Redesigning a minibinder against a Bacillus DUF3006 domain-containing protein

Target sequence: MNVYIDDVSIEYIEVTRMGDKELRLKPTDAVVRYELIKGDNCLSGKLSIPFDEYKEMKHEDLINKIQANLF

Starting minibinder sequence: GSEAFEEFAKLVSELLKLLSENELSEEGIREAQRLFREMYQQAKKMSPEEREEAERIIFDLQKRFYQMVENEEEEEWSN

The predicted pose of the binder on its target:
């Protein structure tokens, strides 16, 4: 069974500092869309990870997290 | 195949230009998000082994980019 990533979408909130006209974007979550492929079978899924956790991860950590959620 | 890989390489090059900038505008952040989505779309067209490597590259680029976004906020509030 192979895990593949279809998309990682970073969710953020808009923040405005007092007296600043420019919008700033503060990341909050990484929404990961993935596929599981085993032979001819394919399943799709979605996982949301807090950005503070995501930024400390390696690609392998992401794949392992997806597999762990399925087991 | 080779068309997906060629297009992927172009998208990476465009992103690296954004990463080389000292300031990130809202427009630049939205452009980066678009580039990441397109990179994943091209990776999906590749062979399994190529796709795994492409996904690793995209992951590392996304991390670098959003660490830059976060570091801008850090510098504003750090003493």
């Amino acid at each position: 069974m192979n895990v593949y990533i279809d998309d990682v979408s970073i969710e953020y909130i808009e923040v405005t500092r007092m007296g600043d006209k420019e919008l700033r974007l503060k990341p909050t979550d990484a929404v990961v869309r993935y596929e599981l492929i085993k032979g001819d079978n394919c399943l799709s899924g979605k996982l949301s990870i807090p950005f503070d956790e995501y930024k400390e991860m390696k690609h392998e950590d992401l794949i392992n997290k997806i597999q762990a959620n399925l087991f | 195949g080779s068309e997906a890989f060629e297009e992927f390489a172009k998208l990476v090059s465009e992103l690296l230009k954004l990463l080389s900038e000292n300031e990130l505008s809202e427009e630049g952040i939205r452009e980066a998000q678009r580039l990441f989505r397109e990179m994943y779309q091209q990776a999906k067209k590749m062979s399994p082994e190529e796709r795994e490597e492409a996904e690793r590259i995209i992951f590392d680029l996304q991390k670098r980019f959003y660490q830059m976004v976060e570091n801008e906020e850090e510098e504003e509030w750090s003493n």

All structures and binding outcomes here were predicted by a model, and none is an experimental finding.

Round 1 made two replacements in the binder's third helix, phenylalanine in place of Glu52 and tyrosine in place of Glu73. Glu52 had only grazed the target's Tyr4 and His59, while Glu73 had rested on its Arg24. The variant ranked worse than the parent sequence. Phe52 reached target His59 and Tyr73 lay against Val15 and Lys26, but binder Arg51 lost its hydrogen bond to the target's Ile5 backbone. The rings may have disturbed the fit, and neither was kept.

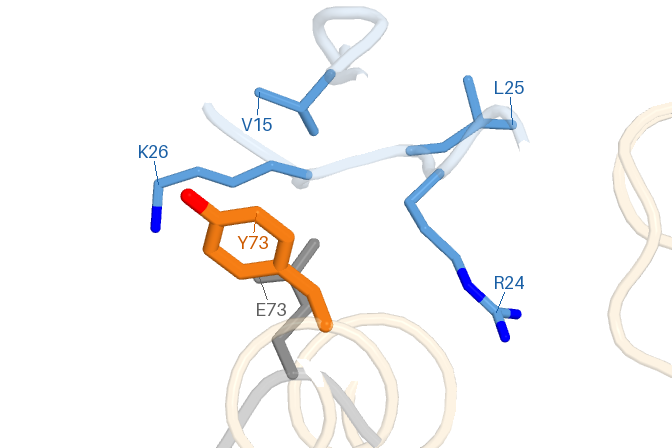
Tyrosine in place of Glu73 near target Val15, Arg24, Leu25 and Lys26, with the old side chain gray, the new one orange and target residues blue. In every panel, a dashed line is a polar contact in that particular model; the text follows the consensus of the predictions, so the two can differ.

Round 2 changed the second helix: valine in place of Ile29, leucine in place of Gln33 and alanine in place of Tyr40. On the target, Ile29 had touched Leu25, Gln33 had hydrogen-bonded to Tyr12, and Tyr40 had covered Ile5 through Val8. This design was far less likely to bind, by the model, and was dropped. It could not be placed reliably on the target. Removing the broad tyrosine ring was a plausible cause, though it was not tested alone.

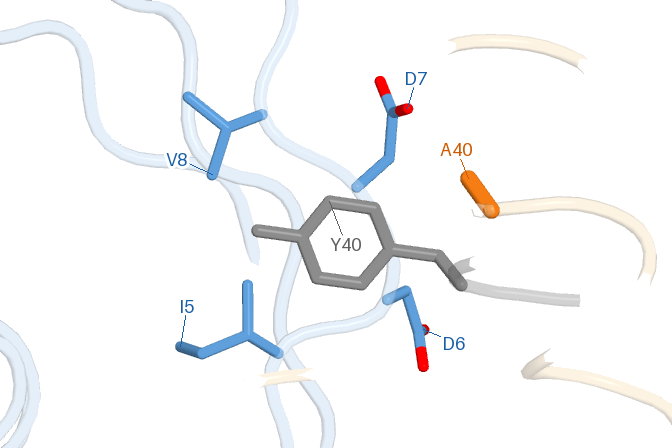
Alanine in place of Tyr40, with target Ile5, Asp6, Asp7 and Val8.

Round 3 put tryptophan in place of Tyr66, which had sat against target Ile10 and Phe51 from the third helix. A stronger binder was expected, and it became the parent sequence. Trp66 kept both contacts and added target Tyr12 and Pro27, while binder Val69 left Pro27. The larger ring probably covered this nonpolar patch more fully.

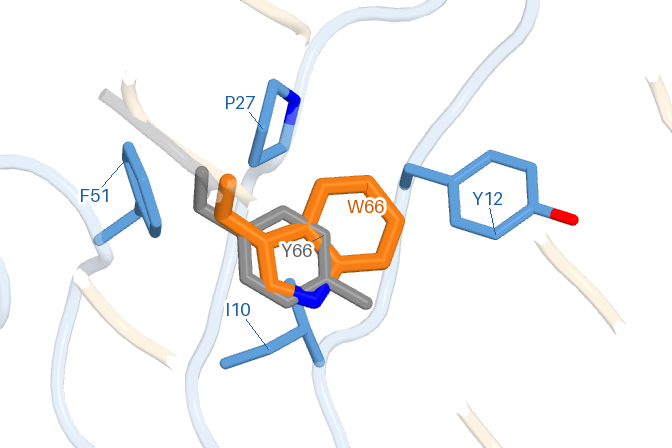
Tryptophan in place of Tyr66, with target Ile10, Tyr12, Pro27 and Phe51.

Round 4 combined glutamate in place of Arg56, valine in place of Lys63 and alanine in place of Glu73. Arg56 had touched target His59 and paired with Glu60. Lys63 had lain against target Tyr54 and Lys55 and bonded to the Met57 backbone, and Glu73 had by now only brushed Arg24. The combination ranked better, and all three were carried forward. Glu56 and Val63 kept the packing without those polar bonds, and Ala73 lightly touched target Arg24 and Leu25. Removing positive charge near target Lys55 and Lys58 may have helped, but no replacement could be credited individually.

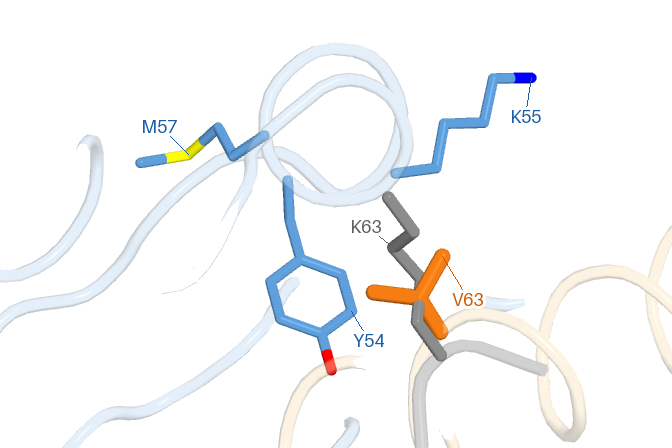
Valine in place of Lys63, with target Tyr54, Lys55 and Met57.

Round 5 tried asparagine in place of Glu55, a third-helix residue that had contacted target Tyr4, Ile5 and His59. The ranking held level, so the parent sequence stayed. Asn55 retained only its packing on Ile5 and a hydrogen bond to that residue's backbone, suggesting that the longer reach was dispensable.

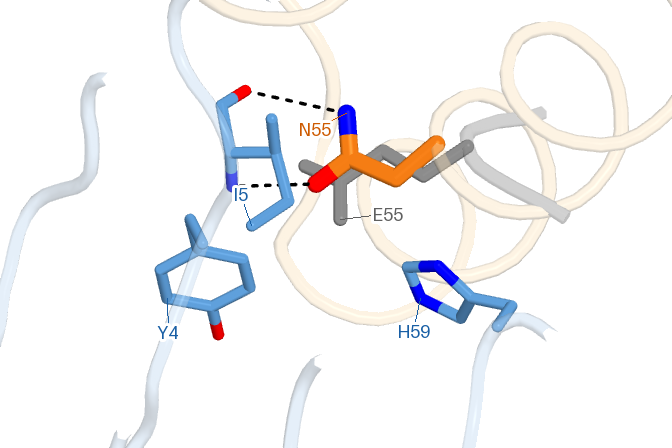
Asparagine in place of Glu55, with target Tyr4, Ile5 and His59.

Round 6 introduced histidine in place of Glu72 and aspartate in place of Glu74, at the end of the third helix. Glu72 had skimmed target Arg24, and Glu74 had had no lasting partner. By the model, this variant was more likely to bind, and it became the parent sequence. His72 hydrogen-bonded to target Glu22 and the Leu23 backbone, and through its own backbone to Arg24. Asp74 formed a salt bridge with target Lys26. Together they appeared to fasten the helix end to the target.

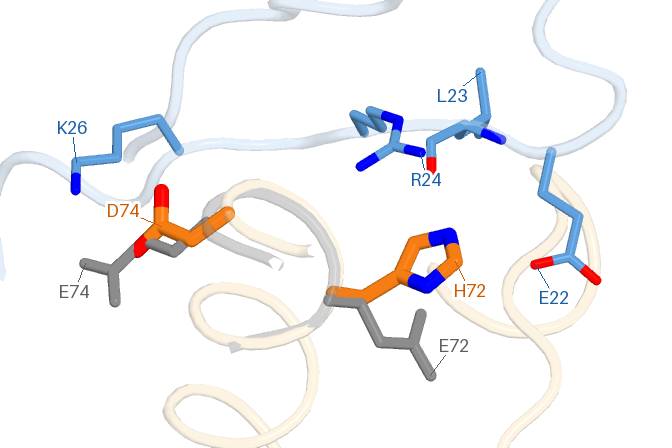
Histidine in place of Glu72 and aspartate in place of Glu74, with target Glu22, Leu23, Arg24 and Lys26.

Round 7 tested tyrosine in place of Gln62 and methionine in place of Trp66. Gln62 had bonded to the target's Val8 backbone and touched Ile10, next to the patch under Trp66. The model expected a weaker binder, and both were discarded. Tyr62 preserved the glutamine's contacts, whereas Met66 did not reach target Tyr12. Losing the broad ring was a likely reason, in line with round 3, although Tyr62 may have contributed.

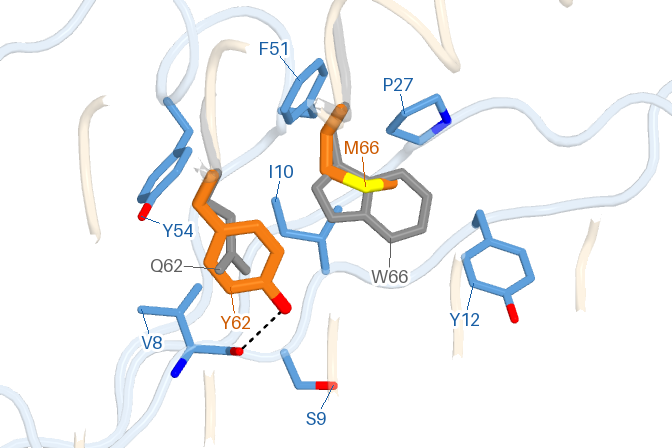
Methionine in place of Trp66 and tyrosine in place of Gln62, with target Val8, Ile10, Tyr12, Pro27 and Phe51.

Round 8 brought valine in place of Ile29, isoleucine in place of Val69 and aspartate in place of Glu70. The first two had rested on target Leu25, and Glu70 had paired with target Lys26 and Lys55 while touching Pro27 and Phe51. Predicted binding was about the same, and nothing was adopted. These contacts all survived, presumably because each side chain kept its character. Val29 thus seemed an unlikely sole cause of the round 2 result.

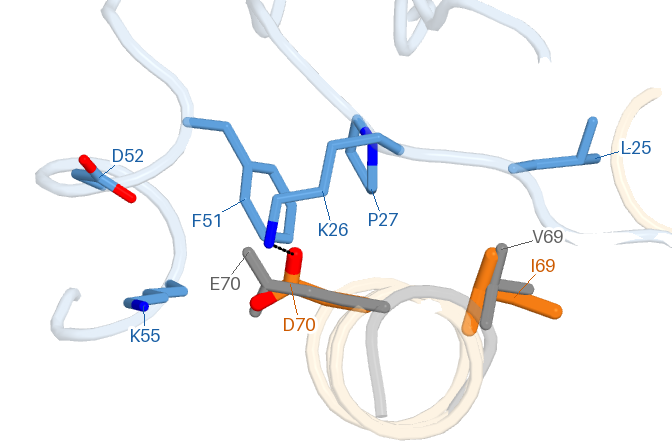
Aspartate in place of Glu70 and isoleucine in place of Val69, with target Leu25, Lys26, Pro27, Phe51 and Lys55.

Round 9 placed asparagine in place of Glu52, which had barely met target Tyr4 and His59. The variant ranked alongside the parent sequence, which was retained. Asn52 only grazed those residues and Val3, so charge at this peripheral site seemed unimportant.

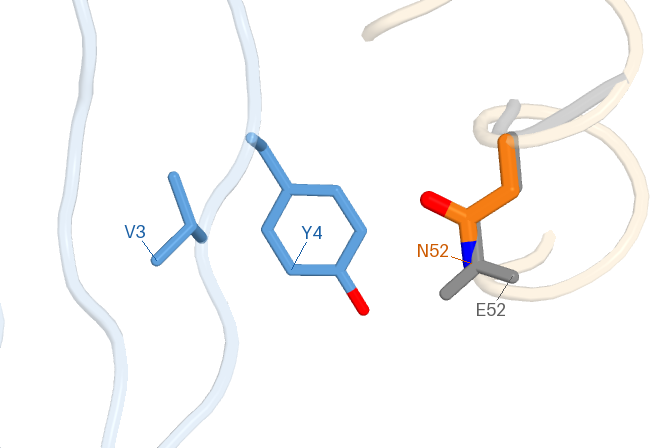
Asparagine in place of Glu52, with target Val3 and Tyr4.

Round 10 used phenylalanine in place of Lys44, valine in place of Pro48 and glutamate in place of His72. Lys44 had paired with target Glu35, Pro48 had brushed Tyr4, and His72 had engaged Glu22 through Arg24. This design ranked far worse and was set aside. Val48 settled against target Tyr4, but Phe44 could not form a salt bridge, and binder Arg51 also lost its own to Glu35. Glu72 kept only the backbone bond to target Arg24. Losing polar contacts at both ends of the interface probably explained the drop.

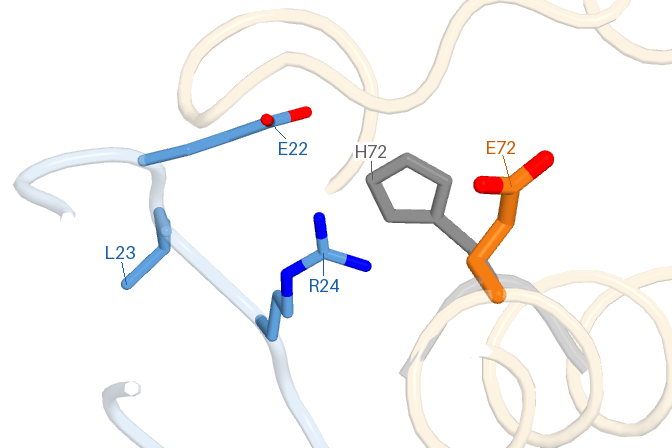
Glutamate in place of His72, with target Glu22, Leu23 and Arg24.

Round 11 paired tryptophan in place of Glu26, in the second helix, with threonine in place of Glu52. The former had just reached target Leu23, and the latter Tyr4 and His59. The design was about as likely to bind, by the model, and was not kept. Thr52 remained marginal, while Trp26 spread over target Tyr12, Leu23 and Leu25. That gain may have been offset, since binder Gln62 and His72 each lost some packing.

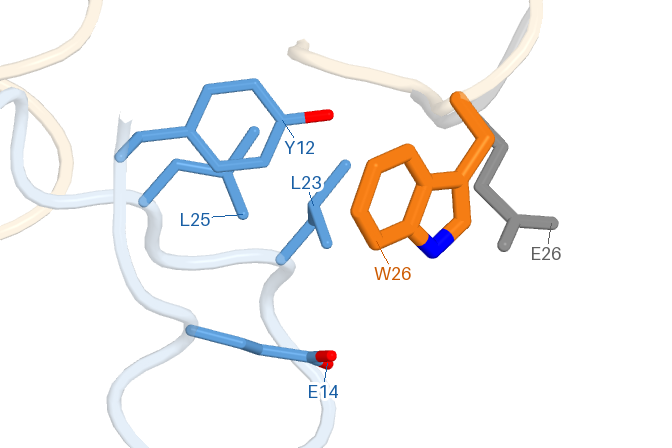
Tryptophan in place of Glu26, with target Tyr12, Glu14, Leu23 and Leu25.

Round 12 put methionine in place of Asp74, the partner of target Lys26. No real change in ranking followed, and Asp74 stayed. Met74 found no stable contact. The salt bridge therefore seemed expendable, pointing to His72 as the likelier source of the round 6 gain.

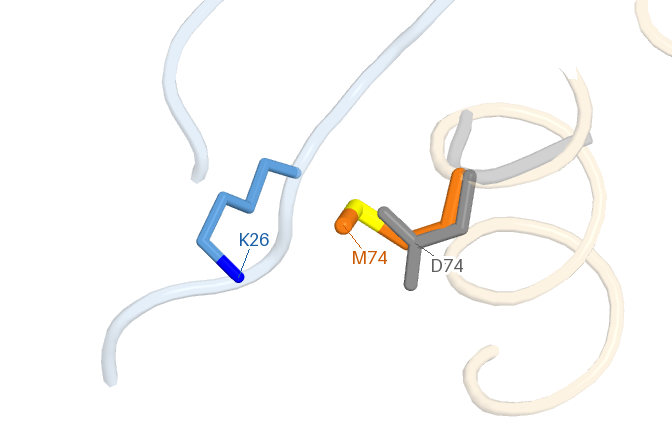
Methionine in place of Asp74, with target Lys26.

Round 13 tried glutamate in place of Gln62 and glutamine in place of Glu76, in the binder's tail. Gln62 had contacted target Val8 and Ile10, and Glu76 had grazed Arg17. A binder of similar strength was expected, so the parent sequence stood. Glu62 touched both residues but lost the bond to the Val8 backbone, while Gln76 bonded to target Arg17 and Arg24. These effects may have cancelled.

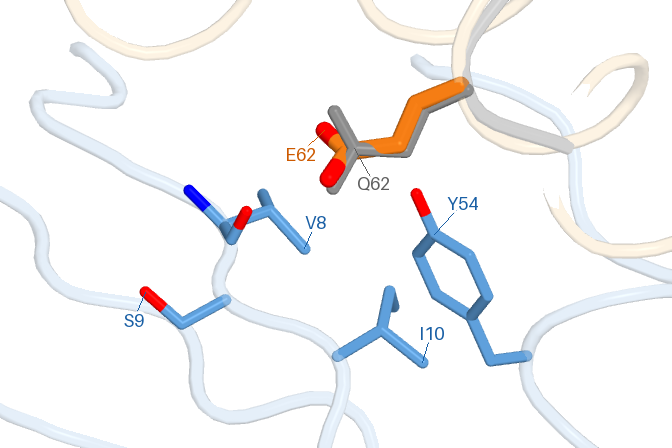
Glutamate in place of Gln62, with target Val8, Ser9, Ile10 and Tyr54.

Round 14 combined asparagine in place of Glu55, serine in place of Glu70 and alanine in place of Glu75. On the target, Glu55 had held Tyr4, Ile5 and His59, Glu70 had bridged Lys26 and Lys55, and the Glu75 backbone had bonded to Arg17 and Arg24. The ranking was essentially unchanged, and none was kept. Asn55 again held Ile5, and Ala75 had no consistent partner. Ser70 hydrogen-bonded to target Lys26, so a neutral polar group apparently sufficed there.

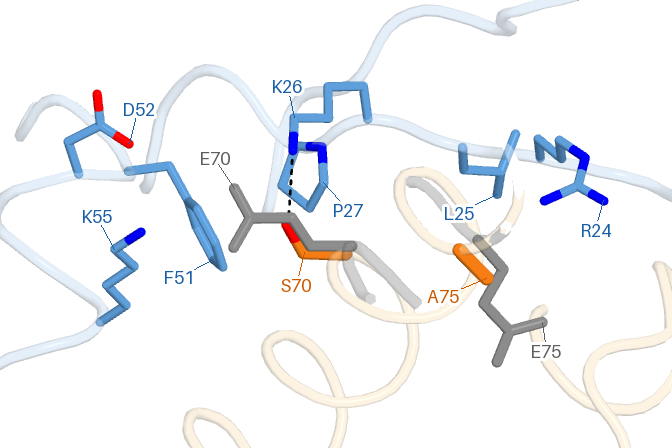
Serine in place of Glu70 and alanine in place of Glu75, with target Arg24, Lys26, Pro27, Phe51 and Lys55.

Round 15 introduced valine in place of Glu70 and phenylalanine in place of Ala73. Glu70 had paired with the two target lysines, and Ala73 had nestled against Arg24, bonding to it through its backbone. The model judged binding less likely, and both were dropped. Val70 kept only its packing on target Pro27 and Phe51. Phe73 lay on Arg24 and Leu25 without the backbone bond, and binder Val69 left Leu25. Either lost polarity or crowding could have been responsible.

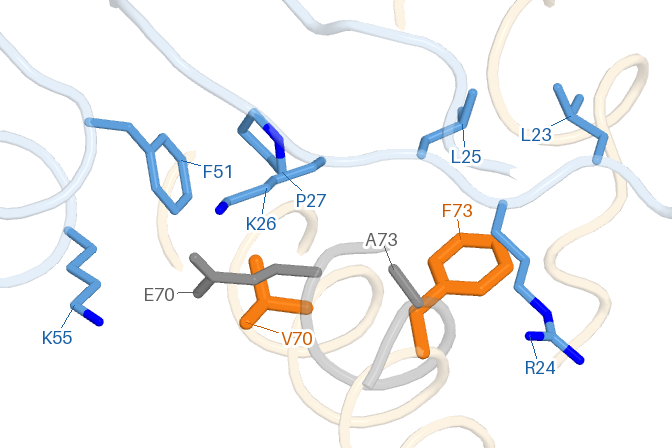
Valine in place of Glu70 and phenylalanine in place of Ala73, with target Arg24, Leu25, Lys26, Pro27, Phe51 and Lys55.

Round 16 put glycine in place of Glu26, which had lightly touched target Leu23. It ranked level with the parent sequence and was not adopted. Gly26 also only brushed Leu23, suggesting that the side chain added little.

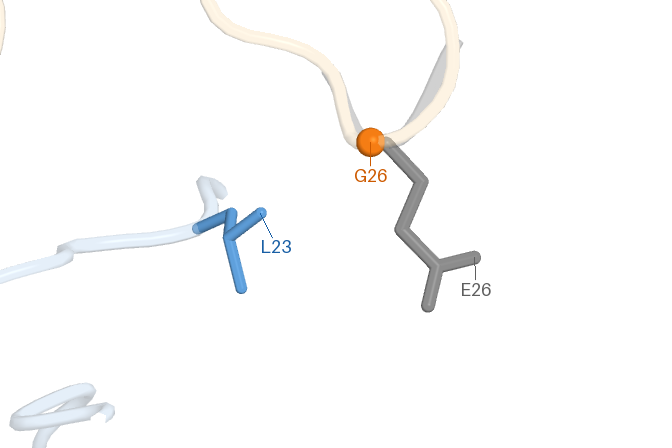
Glycine in place of Glu26, with target Leu23.

The best design overall came from round 6 and carried Glu56, Val63, Trp66, His72, Ala73 and Asp74. It ranked far better than the start, with a confidently predicted interface.

Final sequence: GSEAFEEFAKLVSELLKLLSENELSEEGIREAQRLFREMYQQAKKMSPEEREEAEEIIFDLQVRFWQMVENHADEEWSN

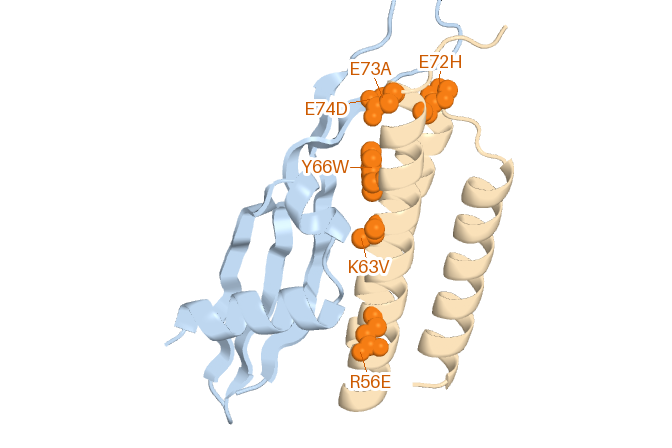
The final complex, with the target pale blue, the binder pale orange and side chains that differ from the start as orange spheres.

The predictions favored a large aromatic side chain at binder position 66, covering target Ile10, Tyr12, Pro27 and Phe51. Tryptophan there was the only gain traced to a single replacement. Other packing came from binder Tyr40 along target Ile5 through Val8, and from Phe59, never varied, against Tyr54, Met57 through His59 and Leu62. Binder Glu56 and Val63 were favored as part of a group.

Around this core, the model preferred positive Lys44 and Arg51 facing target Glu35, histidine at 72 bonding to target Glu22 and Leu23, a small residue at 73, and an acidic or small polar one at 70 near target Lys26. Binder positions 26, 55 and 74 tolerated change, as did 52 with polar residues. The predictions argued against shrinking Tyr40 or Trp66, putting a ring at 73, making 44 or 70 nonpolar, and returning 72 to glutamate, though these warnings came from rounds with several replacements.